# Side-chain replacements in a minibinder against an Rv3235 family protein

## The starting interface

The starting design was a 64-residue minibinder directed at an Rv3235 family protein from Sinomonas, whose sequence here may represent only one domain.

Target sequence: MPIASPTPRRLHAVGSDNERKWIAQLAGRITGAALEVLGGHRPVQQLAAWMPRDLLAALQLRASLSRKDTPGAAPELALIHRATTVLSSRATMIRPGIYEACAVASDQLRSRAVAMRLEYSRDSGWRVTALEIG

Starting binder sequence: DPYDYSDMSPEEIAEAWDKQFRALLNVFPFDDAATPLKRMMDSAGVNDDELFNEIVEKLRKELQ

A model of the two together, with the target as the first chain:
């Protein structure tokens, strides 16, 4: 039997288990950052590299409405950074360069599930193209 | 194939990865962001240790 293997390497790189695991980790980090924006502890602009303007605007509006539901949170409490802990994350490839991911995170007040779509482009890298916060 | 760089110059490839690392630094601490960058580059078939080191060192100096 010949010892040569004709199989191209590139067919096995796309959607690898290492890629999926890394995407799940990324989704967890983005989730934590997004919940910090909702809590008023992170400026929404820090997510500009990850999200299009529509998603940033929606997130900012939601954060503003959350502050109205807890009006006049004491300035000292507003300065306290609440720890956001990612409890779980997972990712599923939809097609090469596109993942749907879900993360659950807690800010000590409540747990929230966050779903997102991550898409890769050579010019921009991985970016969030859809986001839903429970 | 989302990782086909055949129509990009070396400068364009380097710029794209610089942008990705900057995005990572918004959601990872610096000490934790270099590892996922390396994994992204390896997954994309950009196995270029000189480029990786240049990007990381450039950003390290900017944060000093």
């Amino acid at each position: 039997m010949p010892i040569a293997s004709p199989t191209p390497r590139r067919l096995h790189a796309v959607g690898s288990d290492n890629e999926r695991k890394w995407i799940a980790q990324l989704a967890g980090r983005i989730t934590g950052a997004a919940l910090e924006v909702l809590g008023g502890h992170r400026p929404v602009q820090q997510l500009a590299a990850w999200m299009p303007r529509d998603l940033l605007a929606a997130l900012q509006l939601r954060a503003s409405l959350s502050r109205k539901d807890t009006p006049g949170a004491a300035p000292e409490l507003a300065l306290i950074h609440r720890a956001t802990t990612v409890l779980s994350s997972r990712a599923t490839m939809i097609r090469p360069g596109i993942y749907e991911a879900c993360a659950v995170a807690s800010d000590q007040l409540r747990s929230r599930a966050v779903a997102m779509r991550l898409e890769y482009s050579r010019d921009s890298g991985w970016r969030v193209t859809a986001l839903e916060i429970g | 194939d989302p990782y086909d760089y055949s129509d990009m110059s070396p400068e364009e490839i380097a710029e794209a990865w610089d942008k990705q690392f900057r995005a990572l630094l918004n959601v990872f601490p610096f000490d934790d962001a270099a590892t996922p960058l390396k994994r992204m580059m390896d997954s994309a078939g950009v196995n270029d240790d000189e480029l990786f080191n240049e990007i990381v060192e450039k950003l390290r100096k900017e944060l000093q």

All structures were computer models, and every effect on binding was predicted from them rather than measured.

The binder's N-terminal loop lay along target Pro96, Gly97, Tyr120 and Arg122. Helix 1 ran past target Trp126 and Trp50, placing binder Val27 and the adjoining Phe28 against target Arg29. Helix 2 covered target Trp22 and contributed a salt bridge from binder Asp32 to target Arg29.

Each round made one or two replacements in the parent, meaning the best binder so far, and was compared with it.

## The N-terminal loop and its neighbors

Round 1 introduced Tyr3→Asp in the N-terminal loop, where the tyrosine had hydrogen-bonded to target Glu19 and rested against target Tyr120. The replacement was predicted to be harmful and was dropped. Asp3 made no lasting contact, and binder Pro2 left target Pro96. The likely costs were the missing ring and a negative charge near the target's glutamate.

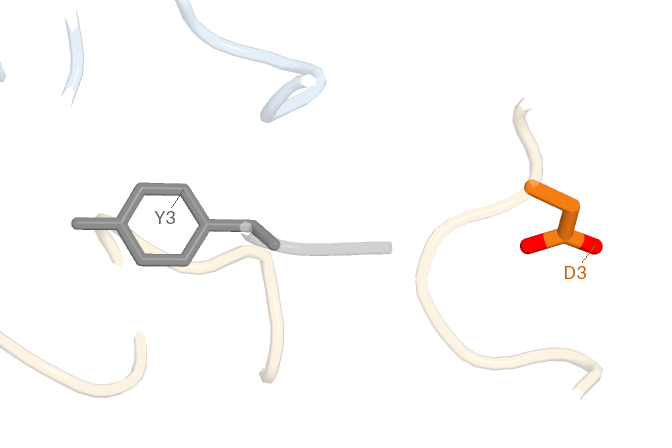
Tyr3→Asp, with the parent laid onto the new pose and no target residue near enough to draw; close-ups show old side chains in gray, new ones in orange and target residues in blue. In every panel, a dashed line is a polar contact in that particular model; the text counts only contacts that most of the models share.

Round 2 combined Tyr3→Arg, at the same site, with Met40→Ile in helix 2, whose methionine had lain against target Trp22 and Trp126. Together they were predicted to destabilize the complex. Arg3 formed a salt bridge with target Glu19 and still met Tyr120, while Ile40 retained both tryptophans. Side-chain shape may have mattered more than the new charge pair, but neither replacement could be blamed individually.

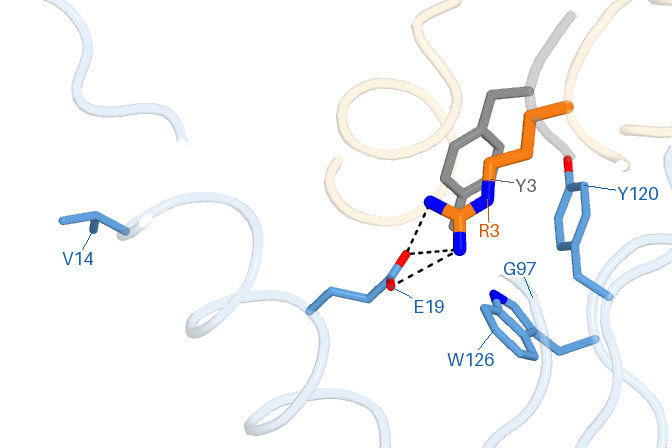
Tyr3→Arg with target Val14, Glu19, Gly97, Tyr120 and Trp126.

In round 3, Gln20→Leu altered a helix 1 residue that had touched target Gly125 and Trp126 and hydrogen-bonded to the Trp126 backbone. This was predicted to be very harmful. The variant could not be placed on the target with confidence. Leucine's side chain cannot form hydrogen bonds, so the glutamine amide had probably helped anchor the helix to the target's strand.

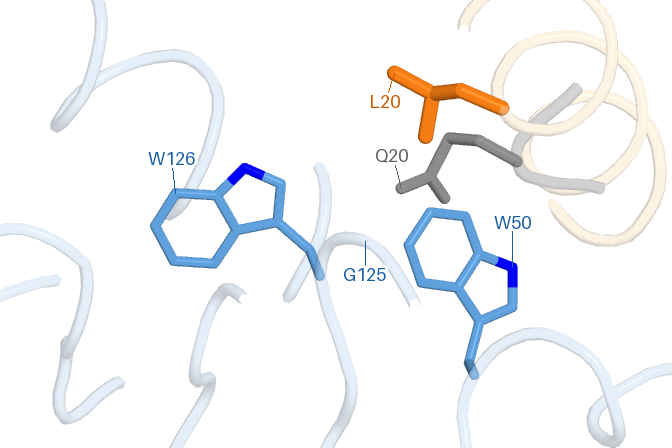
Gln20→Leu with target Trp50, Gly125 and Trp126.

Round 4 paired Asp1→Met with Asn47→Trp. The terminal aspartate had formed a salt bridge with target Arg10, and the asparagine, in the loop after helix 2, had only grazed target Arg9. The pair was predicted to destabilize the complex greatly. Neither new residue held a contact, and binder Gln20 slipped off target Gly125. Two exposed hydrophobic groups may have been costly, although their separate effects were unknown.

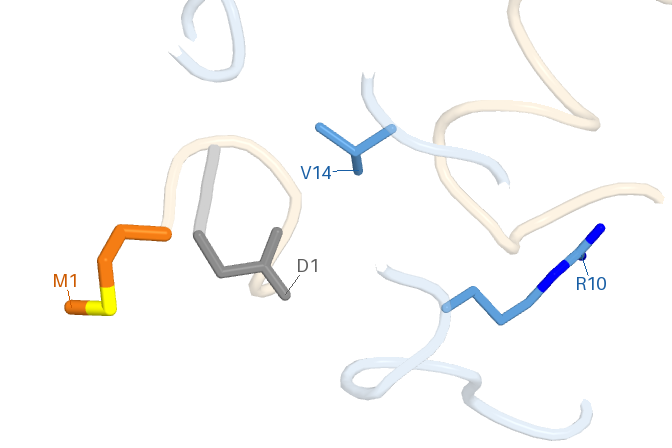
Asp1→Met with target Arg10 and Val14.

Two loop prolines changed in round 5, through Pro2→Val and Pro29→Gln. The first had sat on target Pro96 and Gly97, and the second at the fringe of target Arg29. The combination was predicted to be harmless, without enough benefit to be kept. Val2 preserved both contacts and added target Val14, Gln29 remained marginal, and binder Lys19 bonded to the backbone of target Asp123. Another compact nonpolar residue apparently sufficed at position 2.

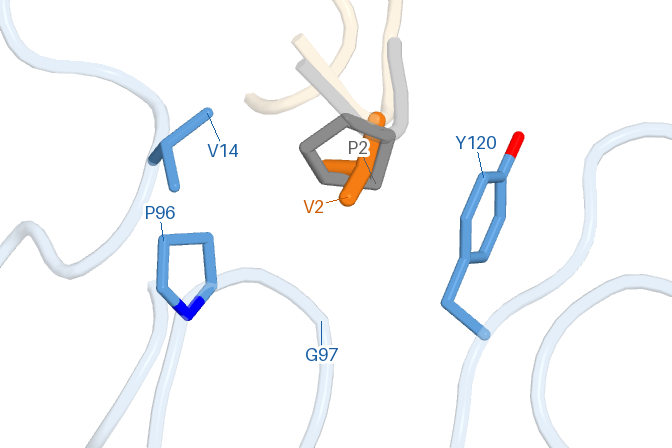
Pro2→Val with target Val14, Pro96, Gly97 and Tyr120.

## Helix 1 at target Trp50

Round 6 introduced Ala23→Ile and Leu24→Tyr. Both original residues had pressed against target Trp50, and Ala23 had also hydrogen-bonded to it through the binder backbone. The double replacement was predicted to be harmful. Those contacts survived, with Ile23 also reaching target Ala49 and Tyr24 reaching target Leu26. Binder Gln20 gained a hydrogen bond to target Arg127, but binder Lys19 approached that same positive charge. Repulsion or crowding may have outweighed the gains.

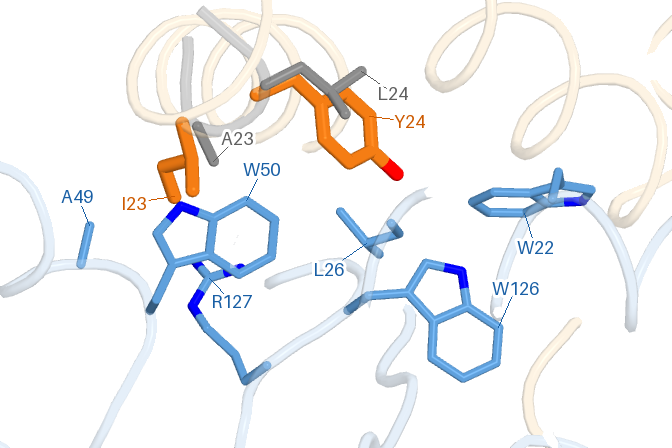
Ala23→Ile and Leu24→Tyr with target Trp22, Leu26, Ala49, Trp50, Trp126 and Arg127.

Leu24→Ile accompanied Asn26→Tyr in round 7. Next to the leucine's contact with target Trp50, the asparagine had lain on target Gln46 and bonded to its backbone, while its own backbone bonded to target Arg42. These replacements were predicted to destabilize the complex. Ile24 scarcely reached Trp50, Tyr26 lacked the Gln46 hydrogen bond, and binder Met40 left target Trp126. Isoleucine branches closer to the backbone than leucine and may have fitted less well, though either replacement could have been responsible.

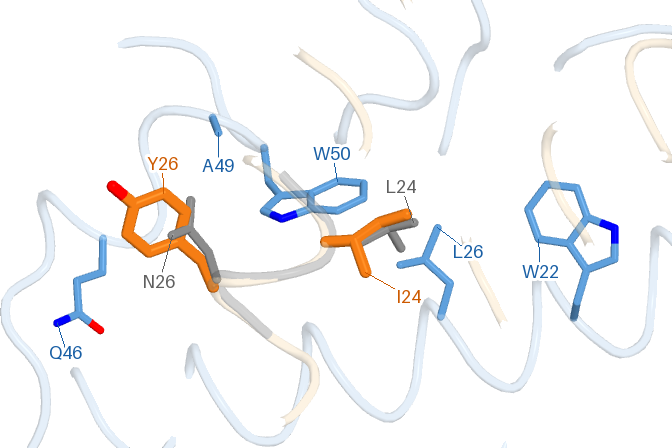
Asn26→Tyr and Leu24→Ile with target Trp22, Leu26, Gln46, Ala49 and Trp50.

## Loop and helix contacts along the binding face

Round 8 tested Tyr3→Phe, removing the hydroxyl from the residue that had engaged target Glu19 and Tyr120. The replacement was predicted to be neutral, and the parent stayed. Phe3 lost the Glu19 hydrogen bond but nestled among target Val14, Pro96, Gly97 and Tyr120, and binder Trp17 also met Tyr120. Taken with the aspartate and arginine variants, this suggested that the aromatic ring mattered more than the polar bond.

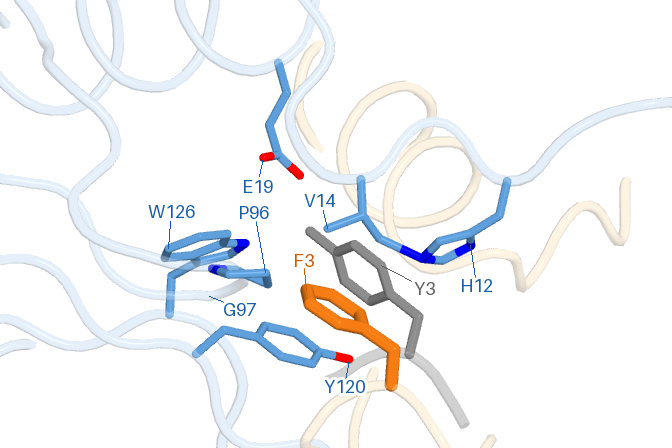
Tyr3→Phe with target His12, Val14, Glu19, Pro96, Gly97, Tyr120 and Trp126.

In round 9, Asp1→Asn removed the charge that had paired with target Arg10. It was predicted to be harmless but offered no gain and was not adopted. Asn1 had no persistent partner. A salt bridge at an exposed, mobile chain end had probably been worth little.

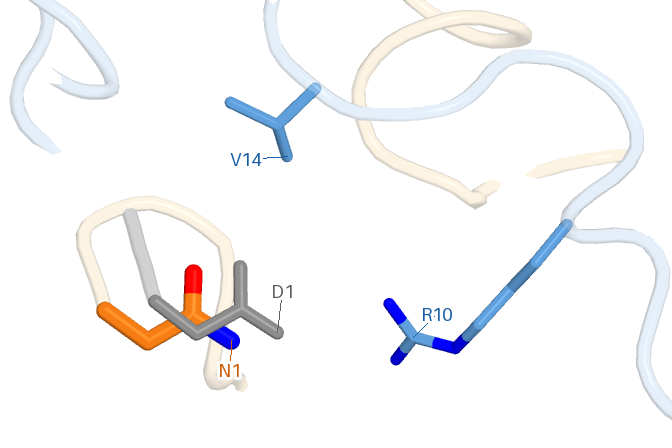
Asp1→Asn with target Arg10 and Val14.

Round 10 combined Asp7→Glu with Ala23→Ile. The loop aspartate had formed a salt bridge with target Arg122, and the alanine had sat on target Trp50. A large destabilization of the complex was predicted. Glu7 lost the bridge despite keeping the charge, Ile23 again added target Ala49, and binder Gln20 lost target Gly125. The longer acid may have misplaced its carboxylate, but isoleucine, poorly suited to helices, could also have contributed.

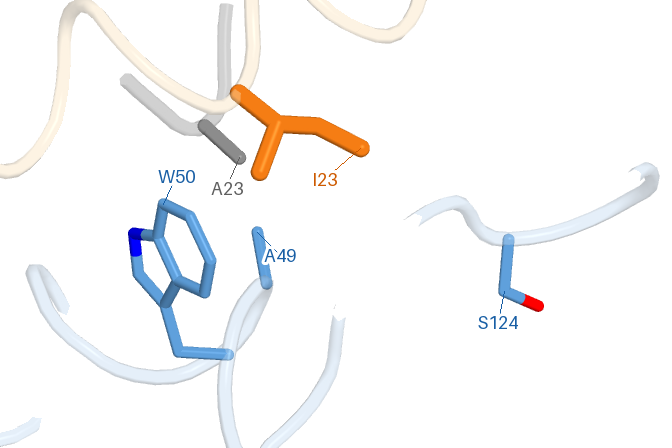
Ala23→Ile with target Ala49, Trp50 and Ser124.

Round 11 brought together Asn26→Tyr and Met40→Phe, whose original side chains had contacted target Gln46 and the target's Trp22 and Trp126, respectively. The pair was predicted to be strongly harmful. Tyr26 again lacked the Gln46 hydrogen bond, while Phe40 lost Trp126 and only brushed Trp22. A rigid ring perhaps could not follow the flexible methionine's path between the tryptophans, although the two effects were not separated.

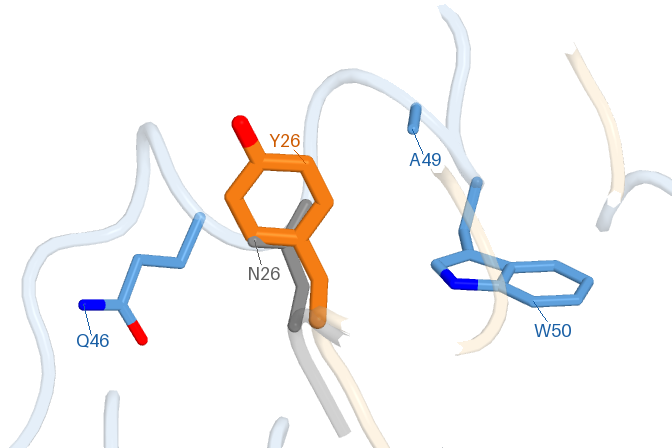
Asn26→Tyr with target Gln46, Ala49 and Trp50.

Asp4→Arg, in round 12, changed a loop residue whose backbone had hydrogen-bonded to target Arg122. It was predicted to destabilize the complex. Arg4 held no regular contact with the target. The aspartate may have helped shape the loop or complemented the nearby positive charge, roles that arginine would fill poorly.

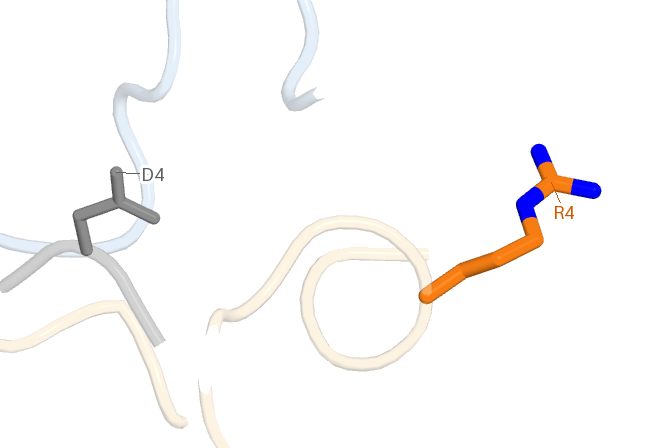
Asp4→Arg, with the parent laid onto the new pose and no target residue near enough to draw.

Round 13 tried Asp4→Tyr at the same backbone link to target Arg122. This replacement was also predicted to be harmful. The hydrogen bond persisted, although binder Pro2 left target Pro96. Loss of that bond therefore could not explain both variants, which pointed to a role for the short acidic side chain itself.

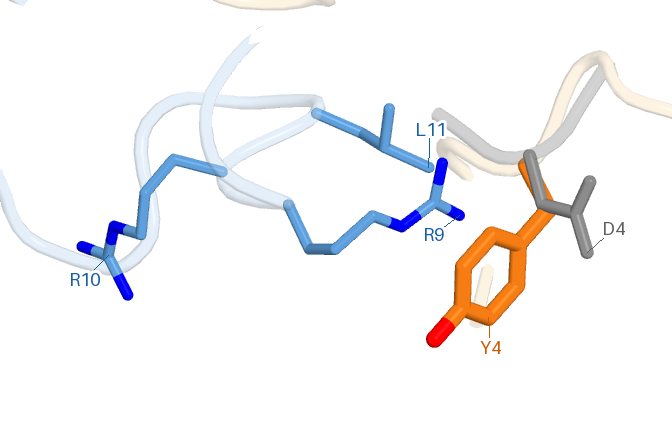
Asp4→Tyr with target Arg9, Arg10 and Leu11.

In round 14, Leu24→Phe put a ring where leucine had met target Trp50. The complex was predicted to be destabilized. Yet Phe24 touched target Trp22 and Leu26 as well as Trp50, and binder Met40 gained target Tyr120. The contacts did not explain the result, though all three variants at position 24 were consistent with a preference for leucine's shape.

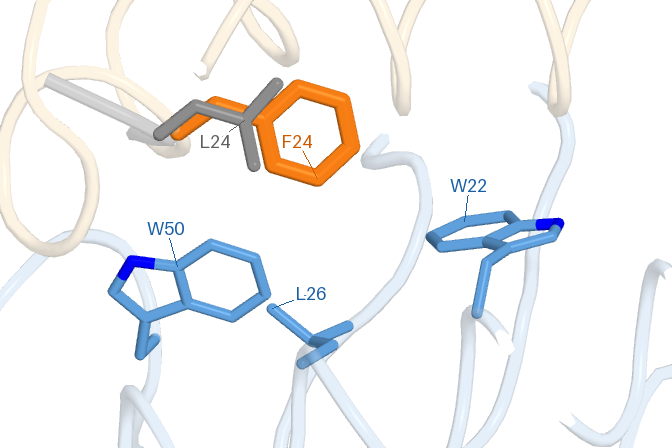
Leu24→Phe with target Trp22, Leu26 and Trp50.

Round 15 examined Asp1→Ser, again at the terminal salt bridge to target Arg10. The replacement was predicted to be harmless, and the parent was retained. Like asparagine, serine found no stable partner. The bridge thus seemed dispensable, and its loss was unlikely to account for round 4.

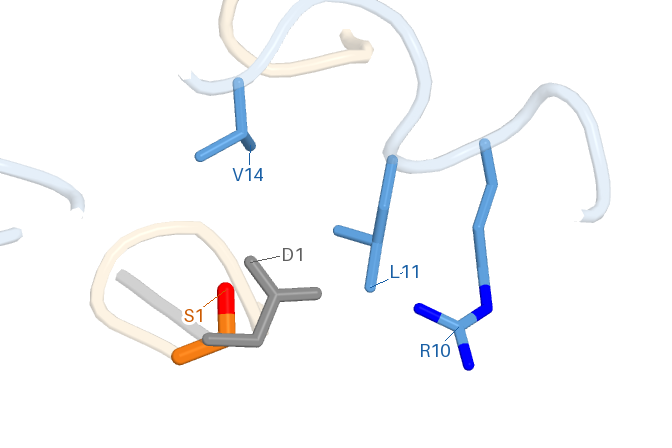
Asp1→Ser with target Arg10, Leu11 and Val14.

## The helices at target Trp22 and Trp50

Round 16 paired Arg39→Lys with Asn47→Leu. The helix 2 arginine had lain against target Trp22, and the asparagine had been just within reach of target Arg9. The pair was predicted to be helpful, and the variant became the parent. Lys39 stayed on Trp22, Leu47 had no consistent contact, and binder Val27 gained target Ile30. Lysine's slimmer chain may have suited the indole ring, but the contacts gave no clear explanation and neither replacement could be credited alone.

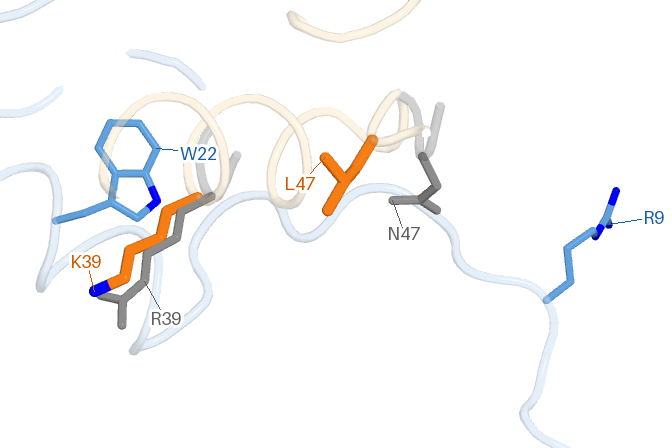
Arg39→Lys and Asn47→Leu with target Arg9 and Trp22.

Round 17 introduced Pro36→Met in helix 2, where the proline had made no sustained contact. The replacement was predicted to stabilize the complex and was carried forward. Met36 reached target Trp22 and Gln25. Binder Val27 gained a backbone hydrogen bond to target Arg29 but left Ile30, binder Phe28 left target Gln25, and binder Asn26 lost its bond to target Gln46. The long nonpolar chain probably covered surface that proline could not reach, and removing proline may also have favored the helix.

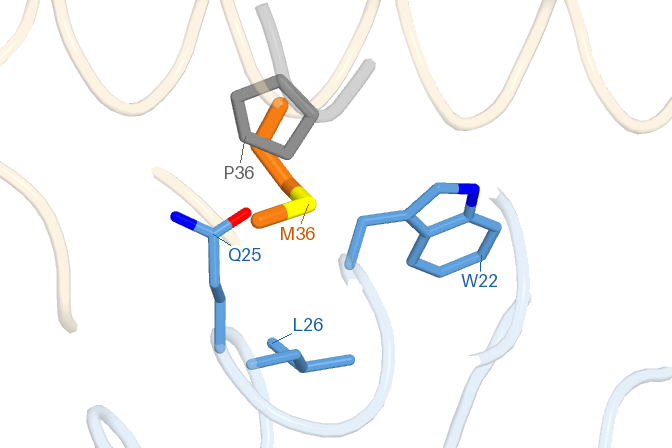
Pro36→Met with target Trp22, Gln25 and Leu26.

Round 18 combined Ala23→Glu, at target Trp50, with Met36→Ile, at target Trp22 and Gln25. These replacements were predicted to be harmful and were discarded. Glu23 kept Trp50, added target Ala49 and formed a salt bridge with target Arg127, although binder Lys19 also neared that arginine. Ile36 retained only Gln25, and binder Trp17 and Gln20 lost target Tyr120 and Gly125, respectively. Isoleucine's shorter reach was a plausible cause, but it was not tested alone.

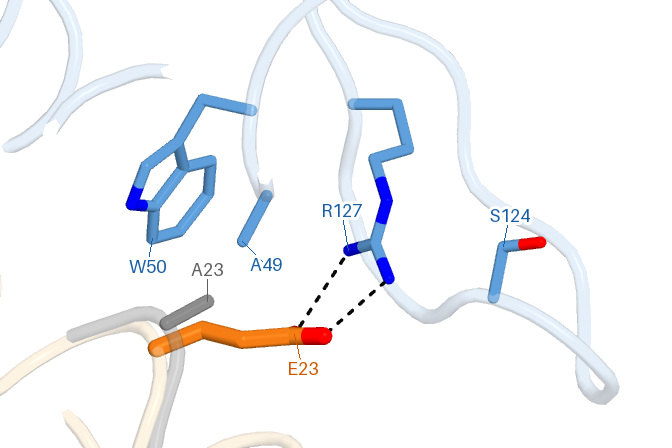
Ala23→Glu with target Ala49, Trp50, Ser124 and Arg127.

In round 19, Ala23→Phe enlarged the small residue on target Trp50. It was predicted to be neutral and was not kept. Phe23 preserved the backbone hydrogen bond and spread across target Ala49, Trp50 and Arg127. The site evidently had room for a ring, so bulk alone was unlikely to explain the earlier position 23 results.

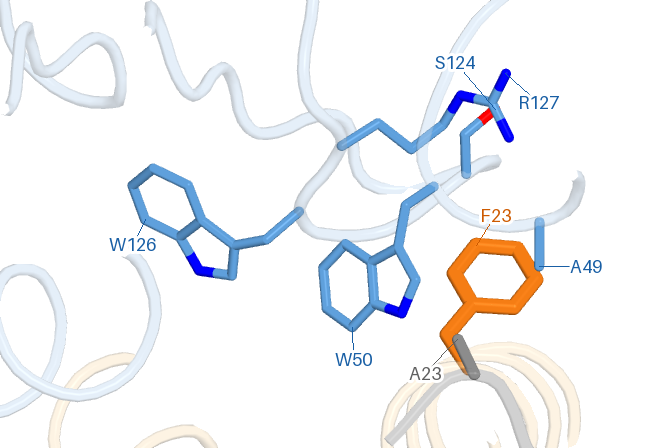
Ala23→Phe with target Ala49, Trp50, Ser124, Trp126 and Arg127.

## The interface as a whole

The best design came from round 17 and carried Pro36→Met, Arg39→Lys and Asn47→Leu. It was predicted to form a much more stable complex than the starting design, with a confidently modelled interface.

Final binder sequence: DPYDYSDMSPEEIAEAWDKQFRALLNVFPFDDAATMLKKMMDSAGVLDDELFNEIVEKLRKELQ

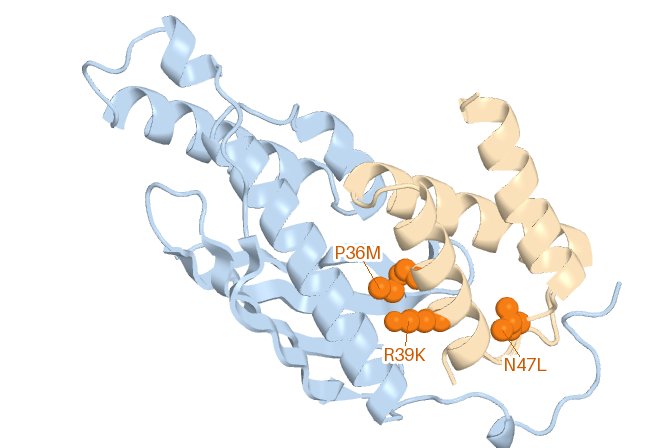
The whole final complex, with the target in pale blue, the binder in pale orange and side chains differing from the start as orange spheres.

The predictions favored a binder that covered the target's aromatic residues with well-fitted side chains. Around target Trp22, they favored long, flexible residues: Met36, Met40 and Lys39, the last introduced only alongside Leu47. At target Trp50 they favored Leu24, with alanine or phenylalanine at position 23, while binder Val27 and Phe28 remained against target Arg29. Target Tyr120 was best served by an aromatic ring at position 3.

Among polar residues, the predictions most clearly favored Gln20, bonded to the backbone of target Trp126, and Asp4 near target Arg122. Evidence for Asp7 and Asn26 came only from paired replacements. Position 1 tolerated small polar residues.

The predictions argued against leucine at position 20, a charge at position 3, and arginine or tyrosine at position 4. Rings at position 24 were also disfavored, as was every pair that placed isoleucine at 23, 24, 36 or 40. Extra contacts or a new salt bridge did not by themselves improve predicted binding.